# Mutating a minibinder against a Rieske domain protein

A phenylalanine, paired with another on the same strand, marks the site studied here on a Rieske domain-containing protein from Rikenellaceae. The binder is a helical miniprotein of 63 residues.

Target sequence, possibly a single domain: MKTRSAIIAIAVLSFLGCAKEEKPVLPQTMVNLAISLTDPSYILLQNPLTAAKVSYFNALPVGYLGNGVIIVNTGTGYNAFDATCTNQDRKSITIVDQFFGECPVCKTRYNLLNGYAEGKGNLHLQRYNVTPNGNTLYVHN

Starting binder: QDPDEEDDFLDQILQALPAIKKMPPSQRRRKIRILRRLLKSQRNGERYTKEMNEALDAVEAQN

This is the structural model for those sequences.
């Protein structure tokens, strides 16, 4: 009986580990694309504090509902976000004023450095991973 | 915006400054303008600190 009580205590301790996990803000979408930084459409991303929207990869729309993926150079690396407005409209946001996203319907603005919306109660953009390798950026989840 | 996200955002701003320092003056001014707009866009309406403003001013003003 005493040995079984010790085993139960060990099992309970293994549940104390918590990993913080970012909650998804959009339904699950598979994103797996590669862009070239030497492509005229994306060469601007070699410069700090620039952003570009990728709408197609291999002739297929990318991102949730085909709304695209926004890639940003942060000055020290790259971030990527789904271009879908996370407020209400699920419309593709546009890049405005060089480094902000804006929904064309609800006019919610997003800070593209971190993907966060202006205004209380608005959800941030869905983030994707970026893996740089040479002149290629791999954007994936 | 929780405190950990605010710290990460401010750290991202500070980490971008070395690359901006290497730019020609007109390009530095443009990038610093972008960073000030990003700071003002904070979700909670928080103002950036005096220290952040001073760091941006120093990069913008260097010869």
């Amino acid at each position: 009986m005493k040995t079984r009580s010790a085993i139960i205590a060990i099992a309970v301790l293994s549940f104390l580990g918590c990993a913080k996990e970012e909650k998804p803000v959009l339904p699950q979408t598979m994103v797996n694309l590669a862009i070239s930084l030497t492509d005229p459409s994306y060469i601007l991303l070699q410069n700090p504090l620039t952003a570009a929207k990728v709408s197609y990869f291999n002739a297929l729309p990318v991102g949730y509902l085909g709304n695209g993926v926004i890639i940003v150079n942060t000055g020290t690396g790259y971030n990527a976000f789904d271009a879908t407005c996370t407020n209400q409209d699920r419309k593709s946001i546009t890049i405005v004023d060089q480094f902000f996203g804006e929904c064309p319907v609800c006019k919610t603005r997003y800070n593209l450095l971190n993907g966060y919306a202006e205004g209380k109660g608005n959800l941030h953009l869905q983030r994707y991973n970026v893996t740089p390798n040479g002149n290629t950026l791999y954007v994936h989840n | 915006q929780d405190p950990d996200e605010e710290d990460d955002f401010l750290d991202q701003i500070l980490q971008a400054l070395p690359a901006i320092k290497k730019m020609p003056p007109s390009q530095r001014r443009r990038k610093i303008r972008i960073l000030r707009r990003l700071l003002k866009s904070q979700r909670n309406g928080e103002r950036y600190t005096k220290e952040m403003n001073e760091a941006l001013d120093a990069v913008e003003a260097q010869n």

Every structure and change in binding below comes from computation, not measurement. Each mutant is made from the best binder so far, the incumbent, and compared with it. Mutations are always in the binder.

## Arg37→Lys, Leu38→Gly and Ser41→Lys

Q: In helix 2, Arg37 rests on target Phe100, Leu38 on target Phe99, Phe100, Asn111 and Leu113, and Ser41 on target Phe100 and Glu118. Suppose they became lysine, glycine and lysine. What would happen to binding?

A: It would probably weaken, so the starting design stays. No reliable bound arrangement emerges. Glycine may leave a cavity where leucine fitted, though the mutations cannot be judged separately.

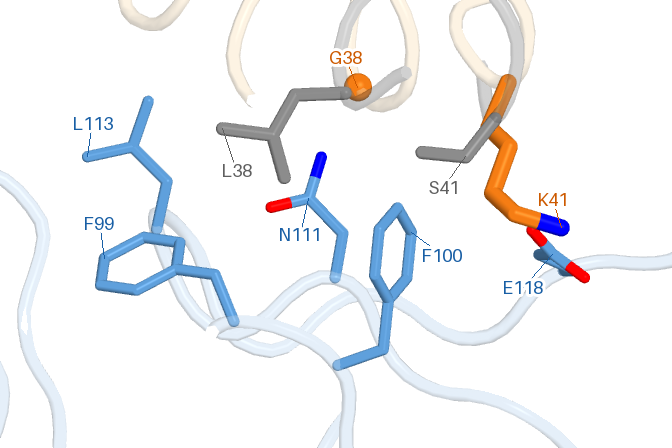
Leu38→Gly and Ser41→Lys overlaid on the earlier pose, with old side chains gray, new ones orange, and target Phe99, Phe100, Leu113 and Glu118 blue. Dashes in these pictures mark polar contacts in a single prediction; only those that persist from model to model count as bonds in the text.

## Asp2→Met

Q: Asp2, in the opening loop, has no lasting target contact. Tell me whether methionine here affects binding.

A: It doesn't appear to in the prediction, and the incumbent stays. Met2 only grazes target Glu22 and Tyr116, probably burying too little surface to matter.

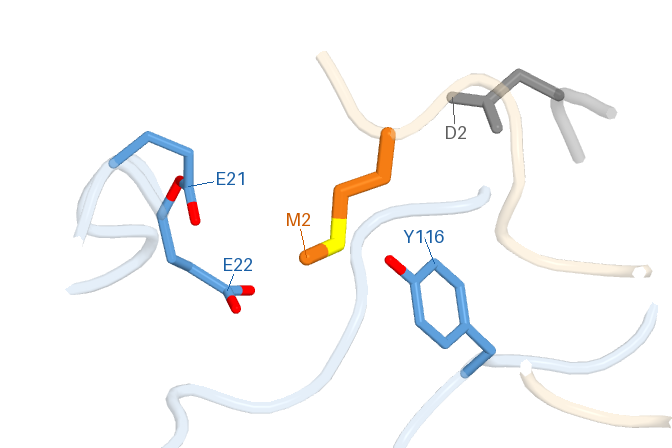
Asp2→Met with target Glu21, Glu22 and Tyr116.

## Met23→Leu

Q: Loop residue Met23 lies against target Pro48. Does leucine improve complementarity?

A: Predicted binding improves, and this mutant becomes the incumbent. Yet Leu23 only brushes Pro48, so the contacts do not explain the gain. Perhaps the less flexible side chain steadies the loop.

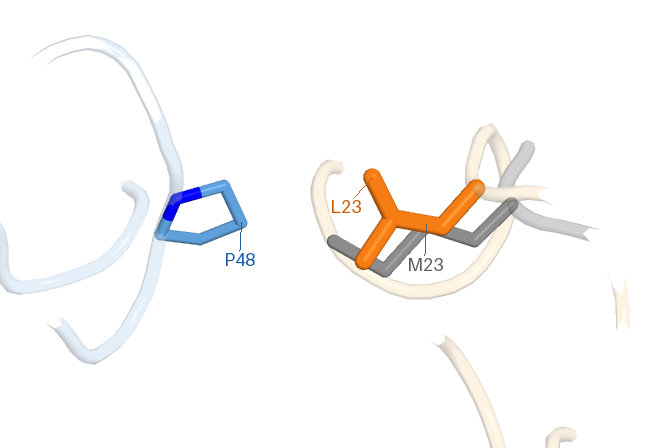
Met23→Leu beside target Pro48.

## Ile20→Leu, Leu38→Gly and Ser41→Asp

Q: Ile20 in helix 1 skims target Leu49, while Leu38 and Ser41 cover the patch around target Phe100. Compared with the incumbent, does a version with leucine, glycine and aspartate, respectively, bind better?

A: No, predicted binding declines sharply, and the mutant is dropped. Its position on the target is uncertain. Losing Leu38 is again a suspect, and Asp41 might also repel target Glu118.

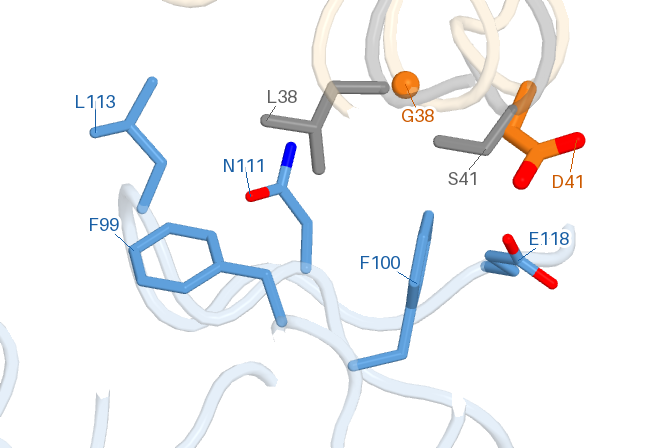
Leu38→Gly and Ser41→Asp overlaid on the earlier pose, with target Phe99, Phe100, Leu113 and Glu118.

## Ile13→Val

Q: Ile13 in helix 1 lightly touches target Leu113. Suppose valine replaced it. What would binding do?

A: Probably change very little, so Ile13 stays. Valine keeps the same glancing contact, which suggests that isoleucine's extra carbon contributes little.

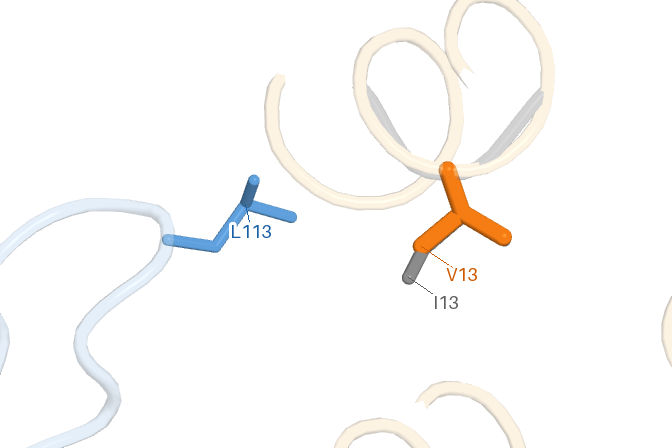
Ile13→Val near target Leu113.

## Ala19→Gly

Q: Ala19 in helix 1 nestles against target Pro48 and Gly75. Tell me whether glycine makes a difference.

A: It seems to: computed binding weakens greatly, and alanine is retained. Gly19 scarcely reaches Pro48 and no longer rests on Gly75. Alanine's methyl group probably fills a small space between these target loops, and glycine may also loosen the helix.

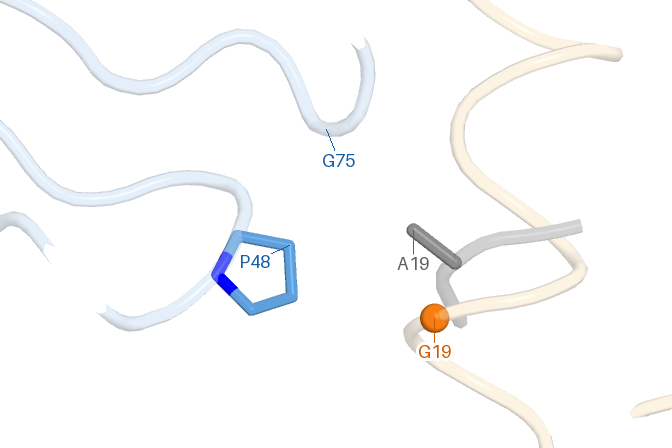
Ala19→Gly with target Pro48 and Gly75.

## Glu5→Tyr and Lys31→Tyr

Q: Glu5 in helix 1 leans on target Tyr116. Lys31 in helix 2 lies along target Leu49 and hydrogen-bonds to the backbone of target Pro48 and Leu49. Does tyrosine at both positions improve the fit?

A: No, modelled binding becomes far worse, and the incumbent stands. The mutant cannot be placed with confidence. A rigid ring may be unable to reproduce lysine's reach to the backbone, but neither mutation is tested alone.

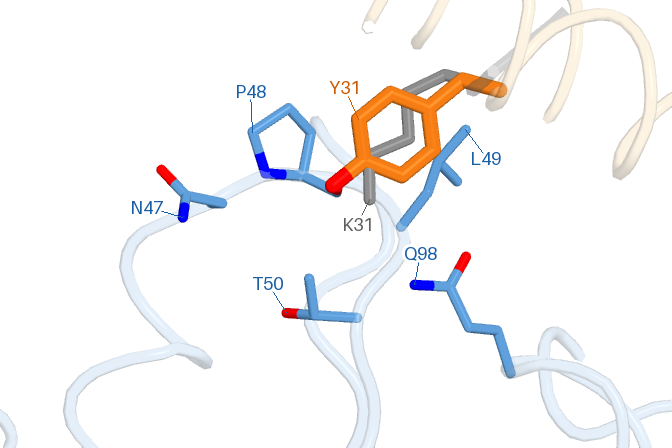
Lys31→Tyr with target Asn47, Pro48, Leu49, Thr50 and Gln98.

## Glu5→Met and Gln15→Trp

Q: In helix 1, Glu5 contacts target Tyr116 and Gln15 grazes target Thr76. Does a version with Met5 and Trp15 bind better than the incumbent?

A: No, predicted binding is on a par, and neither is kept. Met5 still lies against Tyr116, and Trp15, for all its bulk, only skims Thr76. The added hydrophobic surface apparently finds little to cover.

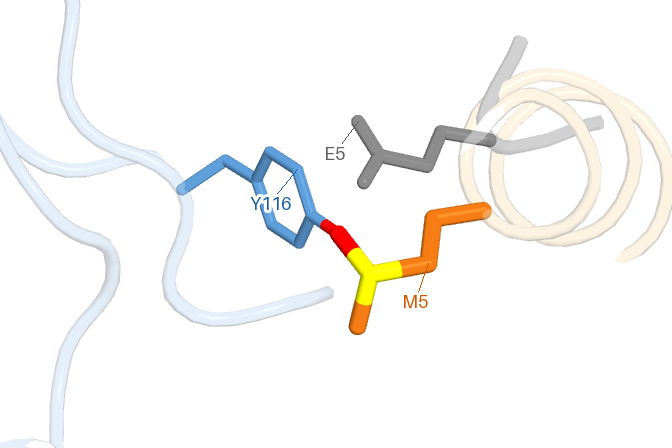
Glu5→Met beside target Tyr116.

## Lys21→Arg

Q: Lys21 in helix 1 makes no persistent target contact. Suppose arginine were introduced. What would happen to binding?

A: Probably little at all, and Lys21 remains. Arginine preserves the charge and likewise finds no partner on the target.

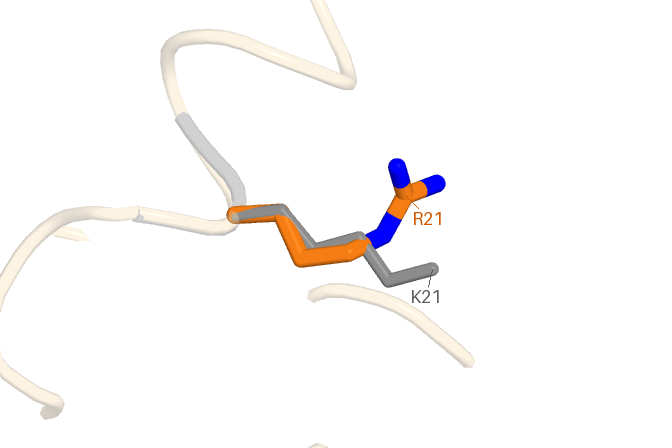
Lys21→Arg, with no target residue close enough to draw.

## Gln1→Ser and Arg43→Gly

Q: Both positions lie in loops. Gln1 has no stable target contact, while Arg43 sits near the like charge of target Lys120. Tell me whether Ser1 and Gly43 together affect binding.

A: They seem to: predicted binding improves, and both join the incumbent. Neither new residue engages the target, but binder Ser41 gains a hydrogen bond to target Glu118. Relief of charge repulsion is a plausible cause, although the pair shares the credit.

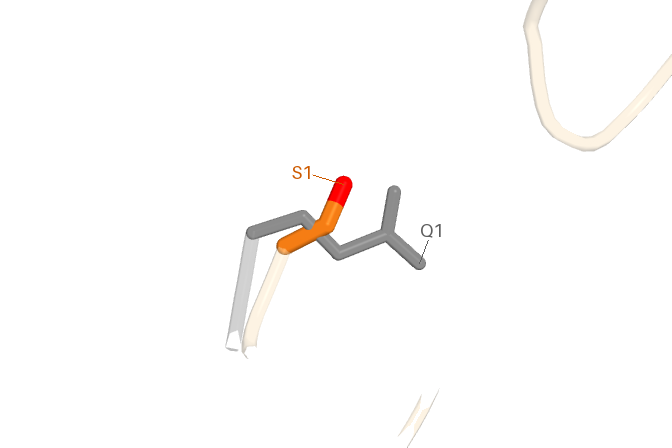
Gln1→Ser, with no target residue in drawing range.

## Leu38→Lys

Q: Leu38 in helix 2 sits among target Phe99, Phe100, Asn111 and Leu113. Does lysine complement this patch better?

A: No, computed binding worsens greatly, and leucine stays. No dependable pose is found. This lone mutation shows that the position matters, probably because a largely nonpolar patch cannot compensate a charged group for the water it sheds.

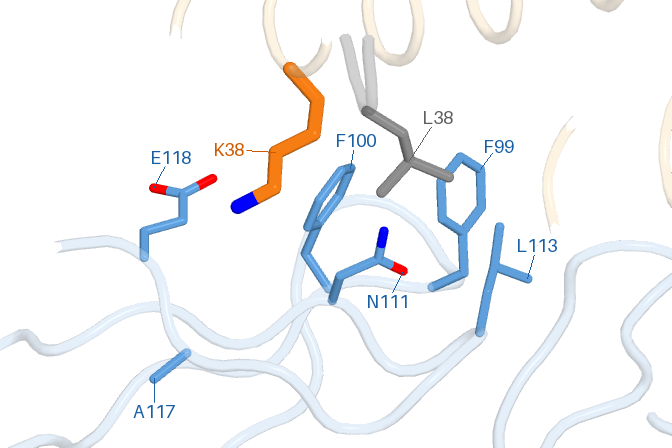
Leu38→Lys among target Phe99, Phe100, Asn111 and Leu113.

## Glu5→Leu and Arg30→Ile

Q: Glu5 rests on target Tyr116, while Arg30 in helix 2 has no regular target partner. Against the incumbent, does the Leu5 and Ile30 version improve binding?

A: No, modelled binding is comparable, and the incumbent holds. Leu5 keeps the Tyr116 contact, Ile30 brushes target Gln98, and binder Ser41 loses its hydrogen bond to target Glu118. These changes may be minor or may cancel.

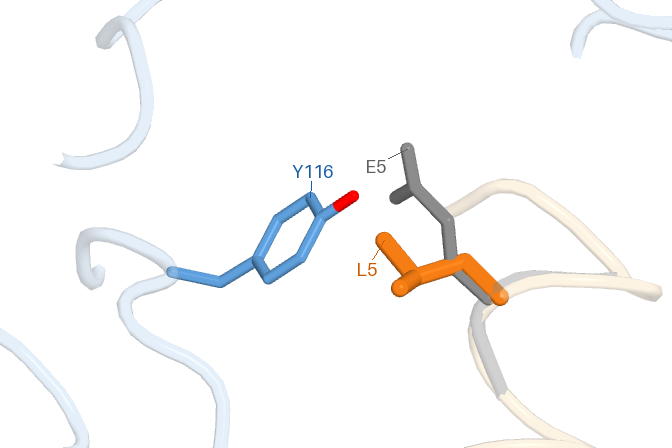
Glu5→Leu beside target Tyr116.

## Arg30→Lys

Q: Suppose Arg30, which has no firm hold on the target, became lysine. How would binding respond?

A: It would likely stay much the same, so arginine remains. Lys30 carries the same charge and is equally unengaged.

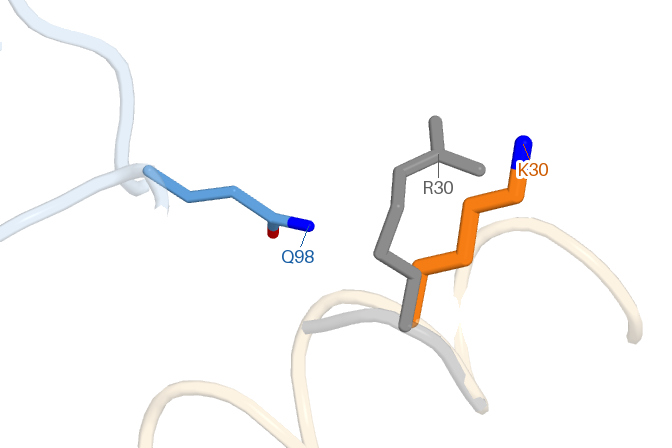
Arg30→Lys near target Gln98.

## Glu5→Arg, Asp7→Arg and Gly45→Ser

Q: Glu5 touches target Tyr116, whereas Asp7 in helix 1 and Gly45 in a loop lack consistent target contacts. Tell me whether Arg5, Arg7 and Ser45 affect binding.

A: They seem to: predicted binding improves, and all are carried forward. Arg5 stays against Tyr116 and hydrogen-bonds to target Asn122 and the backbone of target Gly121. Arg7 and Ser45 find no lasting partner, and binder Ser41 loses its bond to target Glu118. Arginine's reach may help, as may the shift in overall charge, but no mutation is isolated.

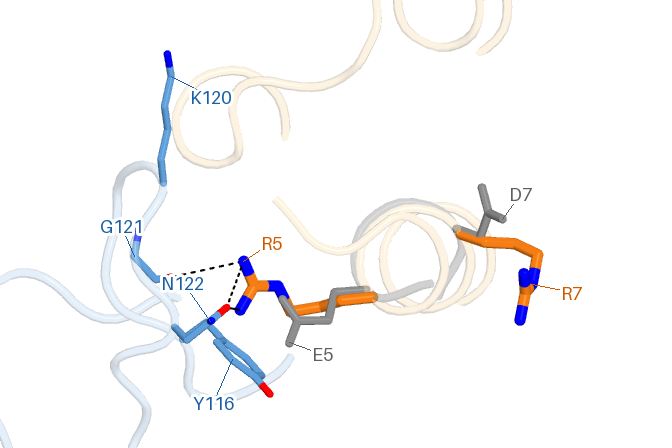
Glu5→Arg and Asp7→Arg with target Tyr116, Lys120, Gly121 and Asn122.

## Arg30→Ala

Q: Arg30 still makes no sustained target contact. Does trimming it to alanine improve complementarity?

A: No, computed binding is essentially unchanged, and the incumbent stays. Ala30 also leaves the target alone, suggesting that a long side chain is dispensable here.

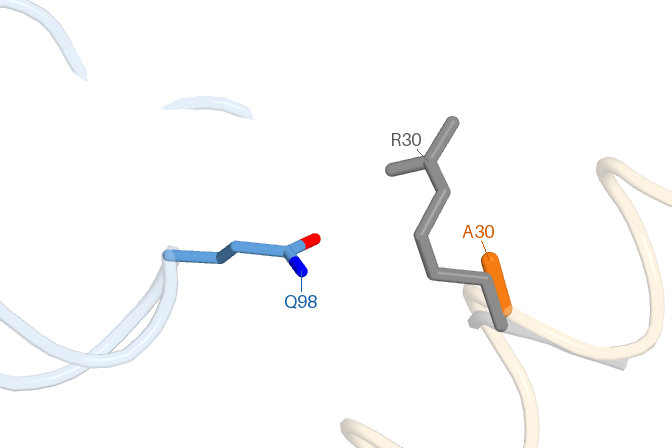
Arg30→Ala near target Gln98.

## Arg5→Ile and Arg30→Val

Q: Arg5 lies on target Tyr116 and bonds to target Gly121 and Asn122, while Arg30 is unengaged. Does the Ile5 and Val30 version bind better than the incumbent?

A: No, predicted binding is about level, and neither is adopted. Ile5 keeps the Tyr116 contact without the hydrogen bonds, and Val30 grazes target Gln98. Those bonds therefore look dispensable, a reason for caution in crediting them with the earlier gain.

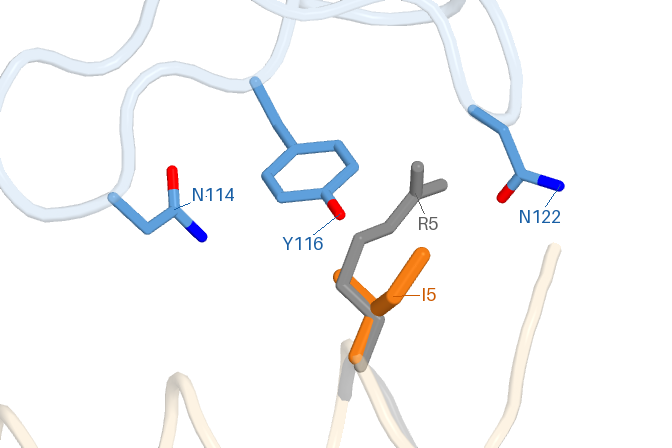
Arg5→Ile with target Asn114, Tyr116 and Asn122.

## Ala19→Gly, Leu38→Ile and Gln42→Met

Q: Ala19 meets target Pro48 and Gly75, Leu38 fills the patch by target Phe99 and Phe100, and Gln42 in helix 2 skims target Asn114. Suppose they became glycine, isoleucine and methionine. What would happen to binding?

A: It would probably weaken greatly, so the incumbent is retained. The binder shifts, and Gly19 forms a backbone-to-backbone hydrogen bond with Gly75. Ile38 keeps target Phe100 and Asn111 but loses Phe99 and Leu113, while Met42 has no stable contact. Binder Arg5 loses its bonds to target Gly121 and Asn122, and binder Phe9 leaves target Leu113. Isoleucine's branching may fit poorly, but Ala19→Gly was very costly alone and could account for the decline.

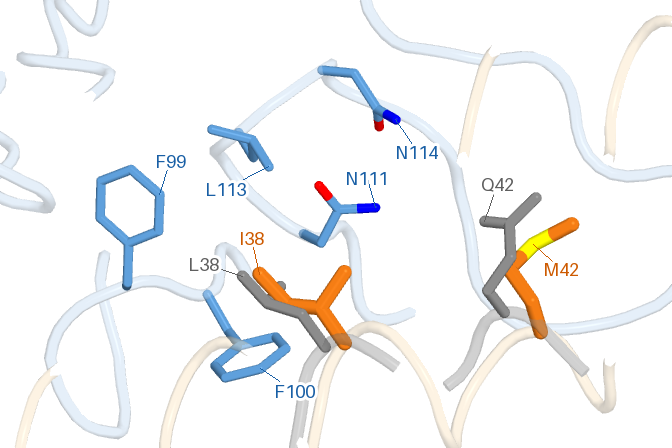
Leu38→Ile and Gln42→Met with target Phe99, Phe100, Asn111, Leu113 and Asn114.

## Asp8→Glu

Q: Asp8 in helix 1 has no enduring target contact. Tell me whether glutamate affects binding.

A: It isn't predicted to, and Asp8 stays. The longer acid finds no partner either. Binder Ile13 settles against target Leu113, without evident benefit.

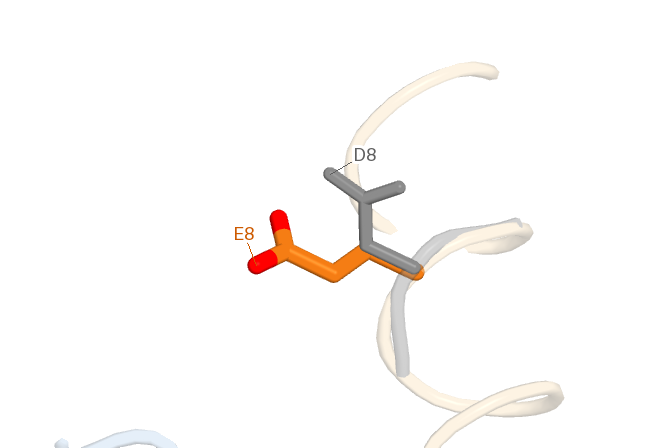
Asp8→Glu, with no target residue near enough to show.

## The resulting design

The best design carries Gln1→Ser, Glu5→Arg, Asp7→Arg, Met23→Leu, Arg43→Gly and Gly45→Ser. It is predicted to bind far better than the start, and its interface is modelled with confidence.

Final binder: SDPDRERDFLDQILQALPAIKKLPPSQRRRKIRILRRLLKSQGNSERYTKEMNEALDAVEAQN

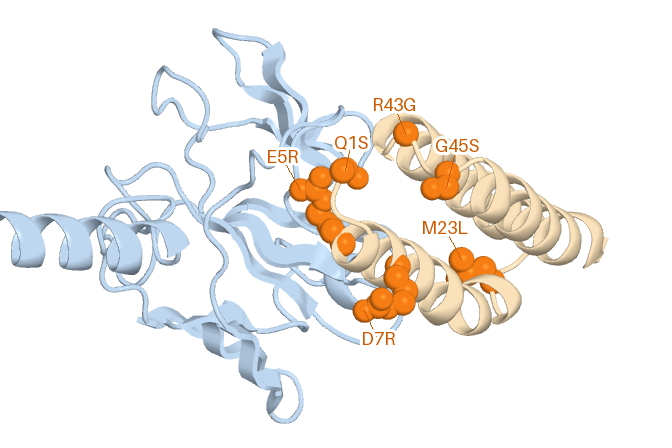
The whole final complex, with the target pale blue, the binder pale orange and side chains that differ from the start as orange spheres.

## What this target wants

The predictions favor leucine at binder position 38, against target Phe99, Phe100, Asn111 and Leu113, and alanine at 19, against target Pro48 and Gly75. They also favor Leu23 and, less certainly, Lys31 with its hydrogen bonds to the target backbone.

Other modelled contacts are never tested alone. Binder Phe9 and Gln12 cover target Leu113, binder Ile20 and Leu35 meet target Leu49, and binder Ile34, Arg37 and Ser41 line target Gln98 to Phe100 and Glu118.

Binder position 5 accepts several charged or aliphatic side chains against target Tyr116, and position 30 tolerates every replacement tried. The predictions argue against glycine at 19, lysine and probably glycine at 38, tyrosines at 5 and 31 together, and possibly a positive charge at 43, near target Lys120.